A minibinder against a DUF2924 domain-containing protein

The starting design was an 88-residue minibinder that laid its first two helices against a mostly helical surface of its target, a DUF2924 domain-containing protein from Pseudoroseomonas. All structures and binding effects here were predicted rather than measured, and may be mistaken.

Target sequence: MSDLKNSTADFTDDGAWMRSQLERIGETQAGLARFLQRNGDNRELTNIERSIRRMTAGDARVSGEMRAILGILRKRHERAAYQAQFLDWDDVDGVPTATTHDGYTLRITPQKGSRWLAQVDHHGTGYSVTFRPWEASVEKAKAVAMSMLDEARRRPETGR

Starting binder sequence: MRFASLIEMAEDLKLLIEYYERARRRNKGGGENGSSLKIIRRLIEQFADDLGFEVEAEAEASSSDDEEVYERIREVIEEFKERLRAAR

Backbone model:
């Protein structure tokens, strides 16, 4: 967490907006940095992280391009939330579980304090990914699991 | 299955491509000169692939009465992919 020591920067509204978008997406500043680098940002990860911190702190403007990227990610998350409702979720010993026709199993395991552990596994390949427990509604957890499924389907070894 | 959701995704894909083309033109020279434009293009490509996957999955699960709707959505996807390639 950077500490603001210079009161002359005045992009406070941009910073608040960006923090709100990250919260809606369920994304951390570090996660966004990794996402940008993975998708074509050629800077060192620490430099990307610093740029994001400056924007969220209100020390730098949020560019139109960054607004577009965050808008796409938010729509992506909202669509995953909508699509998750059409999976056949069953409670298996208190664990909402869904399977897909192409061999995936999604599980969202309740944890203490309204937290959820999300897992996506693929039977045929042994692929497995887990998202650490976090505080969310069950609906948001299902959306995250659906987003994890979408990412799994884009991987070369599962999408080939 | 609810093909209205697929139609909405196709409309969203169209709007994203229109935004990308406008942003690319503002960035004089017509190329992808900034990392942000590369990222936006990558996201649009992923969106088109996701939509195509969903259309094919729904077409496999549906009756023949829905095939005309799925074919129209496939045509929309192909049009957007063509426009994306032309913007390269």
């Amino acid at each position: 967490m950077s500490d603001l020591k210079n009161s002359t920067a005045d992009f406070t509204d941009d910073g608040a907006w960006m923090r709100s978008q990250l919260e809606r997406i369920g994304e951390t500043q570090a996660g966004l940095a990794r996402f940008l680098q993975r998708n074509g940002d050629n800077r060192e990860l620490t430099n990307i992280e610093r740029s994001i911190r400056r924007m969220t702190a209100g020390d730098a403007r949020v560019s139109g391009e960054m607004r577009a990227i965050l808008g796409i990610l938010r729509k992506r998350h909202e669509r995953a939330a909508y699509q998750a409702q059409f999976l056949d979720w069953d409670d298996v010993d208190g664990v909402p579980t869904a399977t897909t026709h192409d061999g995936y199993t999604l599980r969202i395991t309740p944890q203490k304090g309204s937290r959820w552990l999300a897992q996506v596994d693929h039977h045929g390949t042994g692929y497995s990914v887990t998202f650490r427990p976090w505080e969310a509604s069950v609906e948001k957890a299902k959306a995250v699991a659906m987003s994890m499924l979408d990412e799994a389907r884009r991987r070369p070894e599962t999408g080939r | 299955m609810r093909f209205a959701s697929l139609i909405e995704m196709a409309e969203d894909l169209k709007l994203l491509i229109e935004y990308y083309e406008r942003a690319r033109r503002r960035n004089k020279g017509g190329g992808e000169n900034g990392s942000s434009l590369k990222i936006i293009r990558r996201l649009i490509e992923q969106f088109a692939d996701d939509l195509g996957f969903e259309v094919e999955a729904e077409a496999e699960a549906s009756s023949s009465d829905d095939e005309e709707v799925y074919e129209r959505i496939r045509e929309v996807i192909e049009e957007f992919k063509e426009r994306l390639r032309a913007a390269r």

Along the binder's first helix, Arg2, Ser5, Met9, Leu16 and Tyr19 rested on target Phe86, Tyr82, Arg79, Ile72 and Ala68, respectively, while Asp12 paired with target Lys75 and Arg79. From the second helix, Ile39, Ile40 and Leu43 covered a hydrophobic patch around target Ile69. Binder Gln46 hydrogen-bonded to target Arg76, and binder Asp50 formed a salt bridge with target Arg154. Each variant was built on the best design so far, the baseline, and compared with it.

1. The first variant combined L43I and A57L, and it underperformed badly in silico. Binder Leu43 had nestled against target Phe35, Ile69 and Ile72, whereas binder Ala57 had no lasting contact. Afterwards, the binder could not be placed reliably. Isoleucine branches nearer the backbone and may have fitted the patch poorly, but neither change was tested alone.

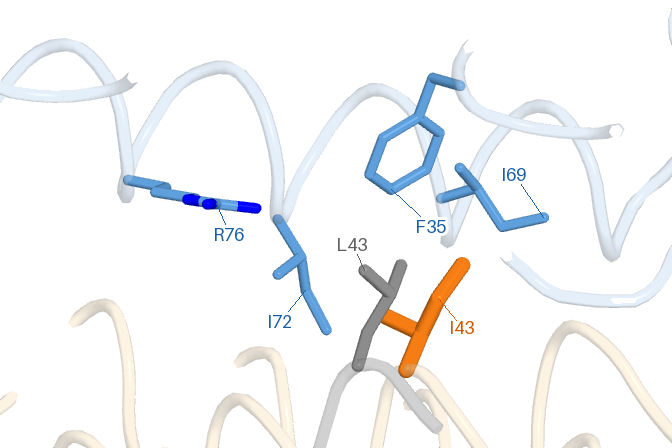
L43I beside target Phe35, Ile69, Ile72 and Arg76, with the old side chain gray, the new one orange and target residues blue. In every panel, a dashed line is a polar contact in that particular model; the discussion ignores those that don't recur across predictions.

2. R2Q with Y19Q underperformed in silico by a wide margin. These first-helix positions had leaned on target Phe86 and Ala68, and with glutamines there, no dependable binding arrangement emerged. Losing either the long arginine or the aromatic ring could have cost useful packing.

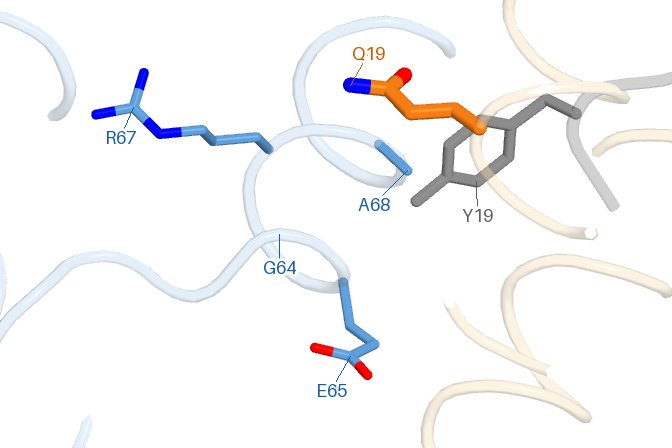
Y19Q near target Gly64, Glu65, Arg67 and Ala68.

3. The single change I39N greatly underperformed in silico. Binder Ile39 had touched target Leu36, Asn39, Gly40 and Ile69, and with asparagine the binder's placement became uncertain. A small polar amide was probably a poor substitute for hydrocarbon against this partly greasy surface.

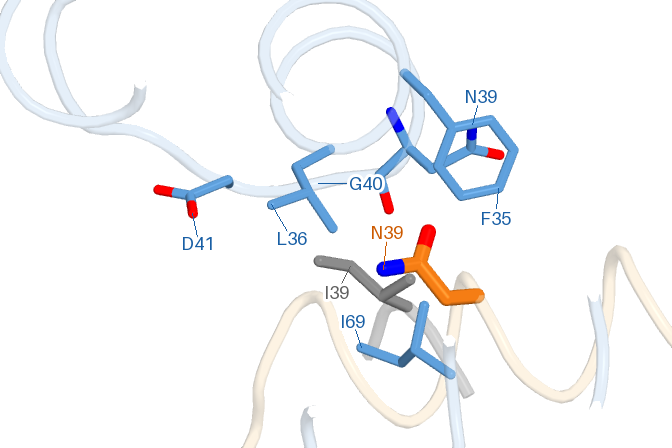
I39N, overlaid on the earlier pose, with target Phe35, Leu36, Asn39, Gly40, Asp41 and Ile69.

4. Next came E54P, which underperformed severely in silico. Binder Glu54 had only grazed target Gln83, yet the variant had no convincing pose. Proline lacks the backbone hydrogen-bond donor that a helix uses, so it may have distorted the second helix.

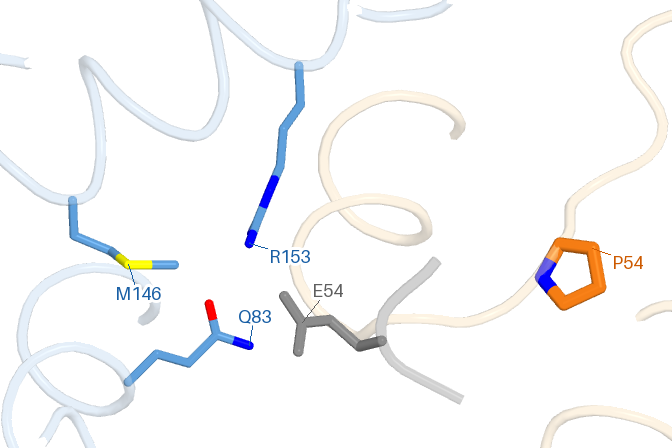
E54P, overlaid on the earlier pose, with target Gln83, Met146 and Arg153.

5. Together, S5N and G30E outperformed the baseline in silico, and both were carried forward. Binder Asn5 lay against target Tyr82 as serine had, and binder position 30 had no regular partner before or after. The contacts left the gain unexplained, though glutamate generally supports a helix better than glycine does.

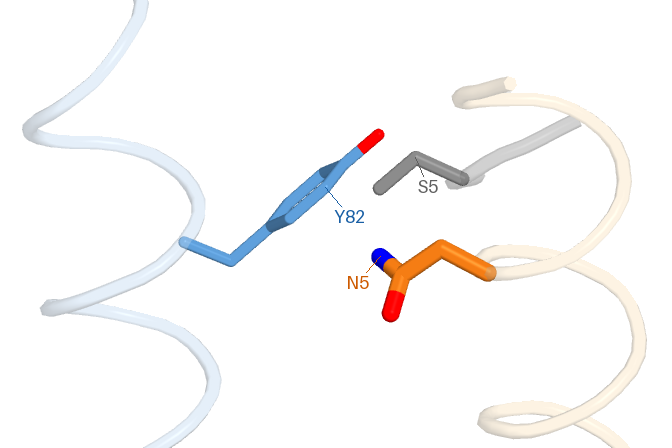
S5N next to target Tyr82.

6. With D50L, the design underperformed heavily in silico. Binder Asp50 had bridged to target Arg154 while sitting near the like-charged target Asp150. Leucine kept no consistent contact, suggesting that the salt bridge was worth more than any relief from repulsion.

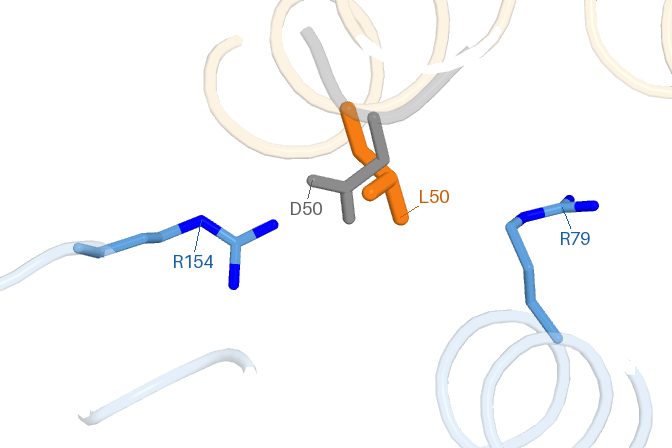
D50L with target Arg79 and Arg154.

7. E54R underperformed sharply in silico. In the baseline, binder Glu54 rested against target Gln83, but the arginine variant could not be positioned with confidence. Reversing the charge plausibly brought repulsion from nearby target arginines, including Arg79.

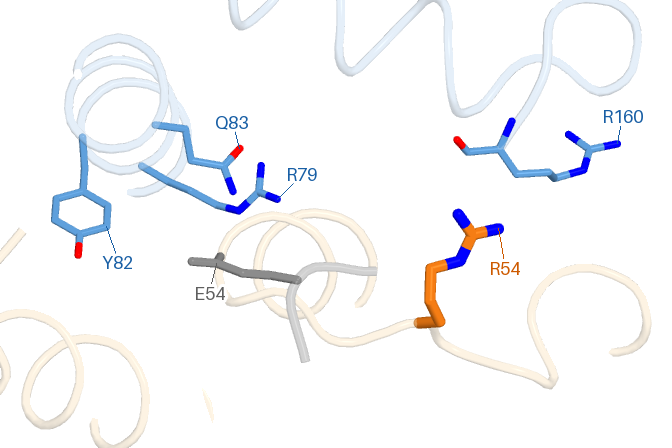
E54R, overlaid on the earlier pose, with target Arg79, Tyr82, Gln83 and Arg160.

8. The I39Y variant underperformed in silico. Isoleucine had met target Leu36, Asn39 and Ile69, whereas tyrosine met Leu36, Gly40 and Asp41, and the binder shifted. Binder Arg2 and Asn5 left target Phe86 and Tyr82, and binder Met9 slid to target Ile72 and Lys75, yielding Arg79 to binder Leu6. The ring was perhaps too bulky for the original seating.

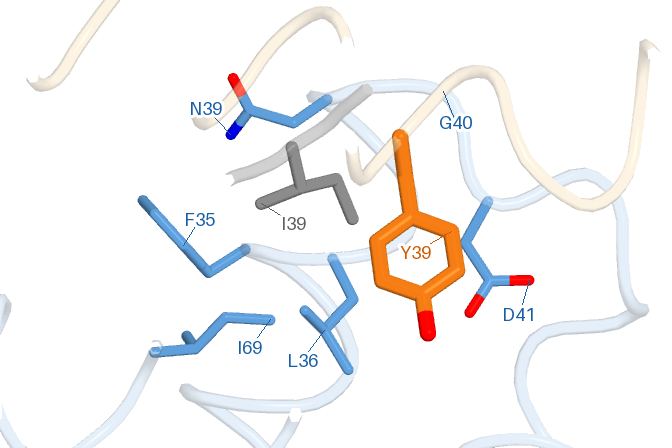
I39Y among target Phe35, Leu36, Asn39, Gly40, Asp41 and Ile69.

9. E54D outperformed in silico and joined the baseline. Like glutamate, binder Asp54 touched target Gln83, but it also lay against target Arg79 and formed a salt bridge with it. The shorter side chain apparently placed the same negative charge more usefully, even though binder Ile39 lost touch with target Leu36.

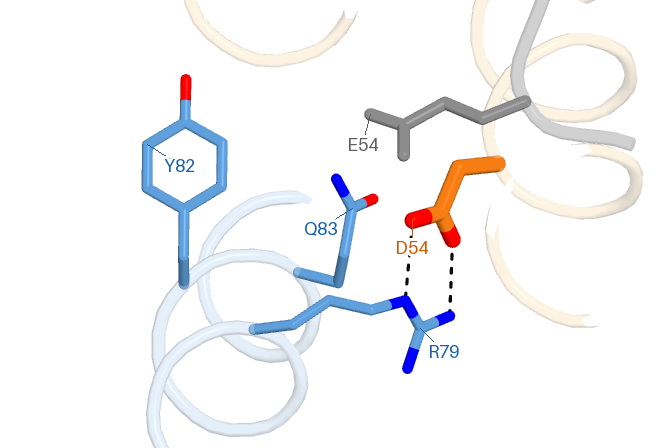
E54D beside target Arg79, Tyr82 and Gln83.

10. A variant carrying F53Y, A57E, A61L and K81L greatly underperformed in silico. Binder Phe53 had leaned on target Arg153, binder Ala57 had brushed target His101, and the other two positions had no persistent contact. No reliable pose remained. The added hydroxyl, the new charge or potentially exposed leucines could each have contributed.

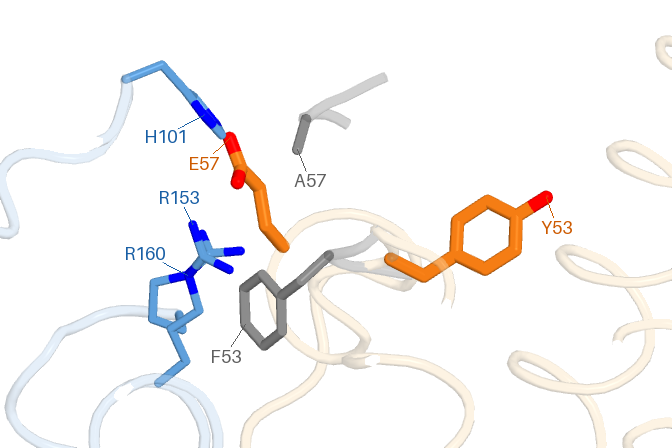
F53Y and A57E, overlaid on the earlier pose, with target His101, Arg153 and Arg160.

11. R2W, L16A, D50Q and A57G came together and underperformed badly in silico. Binder Arg2, Leu16 and Asp50 had engaged target Phe86, Ile72 and Arg154, respectively, with binder Ala57 just reaching target His101. The variant's pose was unresolved. Neutralizing position 50 echoed D50L, but the smaller alanine, bulky tryptophan or flexible glycine might also have hurt.

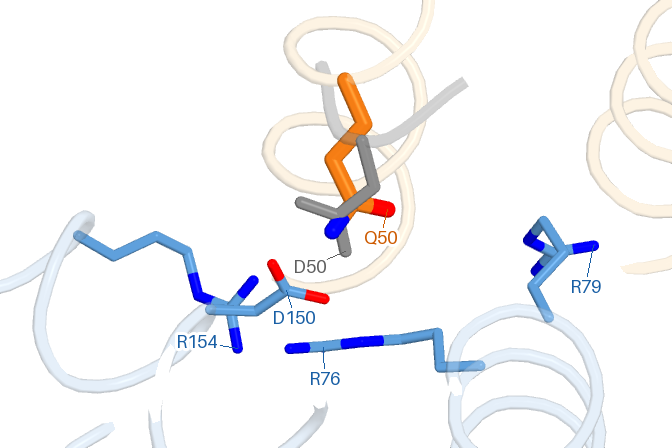
D50Q with target Arg76, Arg79, Asp150 and Arg154.

12. The combination of R2N, I39N, Q46M and F47M underperformed severely in silico. No trustworthy placement survived. I39N had been damaging alone and may have sufficed here. Methionine also could not replace the amide with which binder Gln46 bonded to target Arg76. Binder Arg2 had touched target Phe86, and binder Phe47 had skimmed target Lys75, but their shares in the loss were unknown.

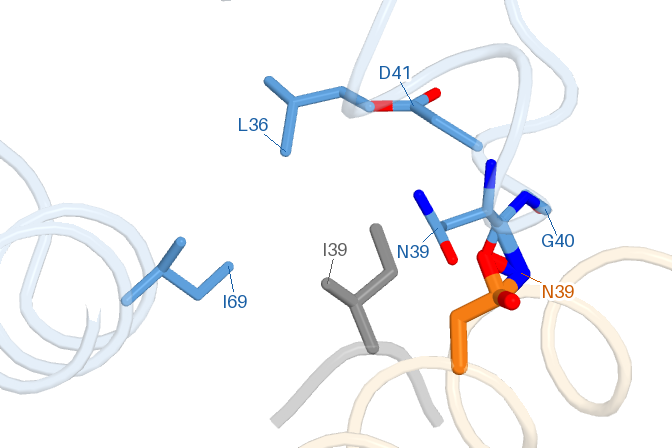
I39N near target Leu36, Asn39, Gly40, Asp41 and Ile69.

13. On its own, V55T underperformed in silico. Neither side chain stayed in contact with the target, so the interface offered no explanation. A polar hydroxyl may have suited the binder's own packing less well than a methyl group.

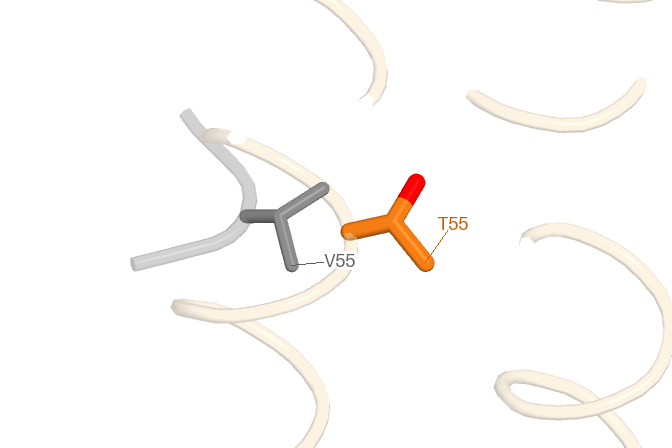
V55T, with no target residue close enough to draw.

14. Pairing R2N with I39L gave a variant that underperformed by a large margin in silico. Binder position 2 traded target Phe86 for a glancing touch on Tyr82, and binder position 39 gained target Leu36 but lost Gly40 and Ile69. The binder moved, gaining first-helix contacts with target Lys75 and Arg79, while its Asn5, Leu16 and Tyr19 parted from target Tyr82, Ile72 and the Gly64 backbone. Either change could have caused the shift.

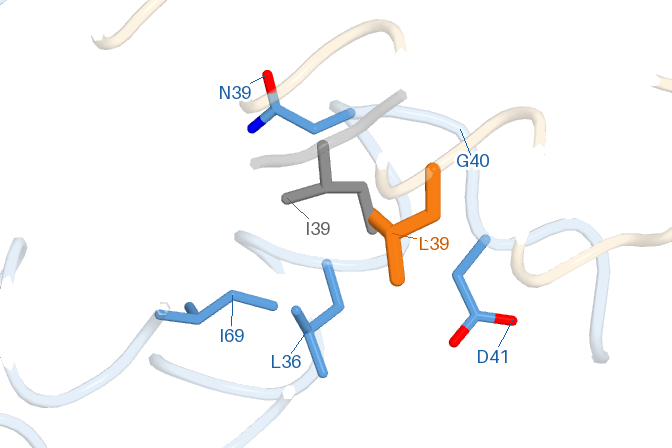
I39L among target Leu36, Asn39, Gly40, Asp41 and Ile69.

15. With L6Y, L15E, L16M and E32R, the design outperformed the baseline in silico, and all four were kept. Where binder Leu6 had lacked a stable partner, Tyr6 lay against target Tyr82 and hydrogen-bonded to Gln83. Binder Met16 retained leucine's contact with target Ile72 and also reached Lys75. Binder positions 15 and 32 remained unengaged. Target Tyr82 gained a hydrogen bond from binder Asn5 and packing from Met9, and binder Ile44 met target Ile72. Tyr6 and Met16 were plausible contributors, but no change was isolated.

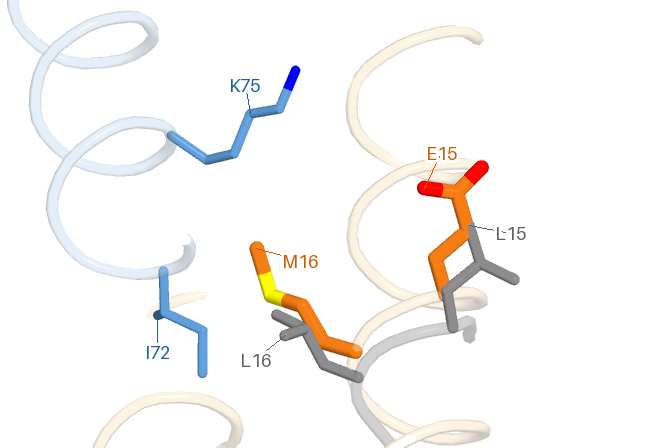
L16M and L15E with target Ile72 and Lys75.

That last variant was the best overall. Carrying S5N, L6Y, L15E, L16M, G30E, E32R and E54D, it far outperformed the starting design in silico and had a confidently predicted interface.

Final binder sequence: MRFANYIEMAEDLKEMIEYYERARRRNKGEGRNGSSLKIIRRLIEQFADDLGFDVEAEAEASSSDDEEVYERIREVIEEFKERLRAAR

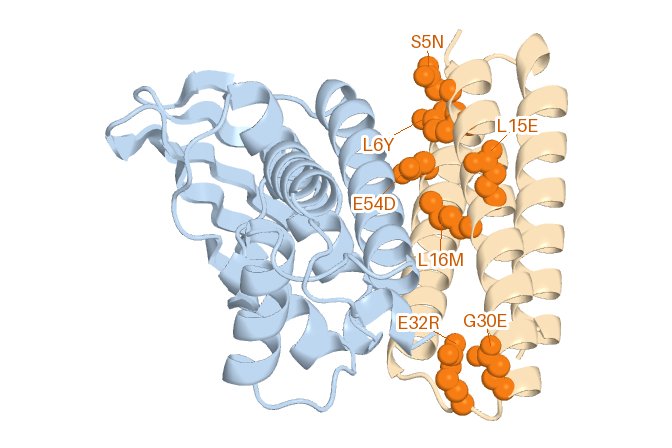
The whole final complex, with the target pale blue, the binder pale orange and side chains that differ from the start as orange spheres.

So what did this target want from a binder? The predictions favored a hydrophobic center, with binder Ile39, Ile40, Leu43 and Ile44 covering the patch around target Phe35, Ile69 and Ile72. Beside it, they favored polar partners for the target's arginines: Gln46 for Arg76, Asp50 for Arg154 and Arg160, and Asp54, in preference to glutamate, for Arg79. Binder Phe47 and Phe53 added aromatic packing against this basic surface. On the first helix, the best design set Asn5, Tyr6 and Met9 around target Tyr82, Arg2 on target Phe86, and Asp12 and Met16 at target Lys75, though none was tested singly.

The predictions disfavored a small polar residue or a bulky ring at binder position 39, leucine in place of the acid at 50, proline or a positive charge at 54, and threonine at 55. Replacing binder Arg2, Tyr19 or Leu43 also fared poorly, but only ever alongside other changes, so that warning was less certain.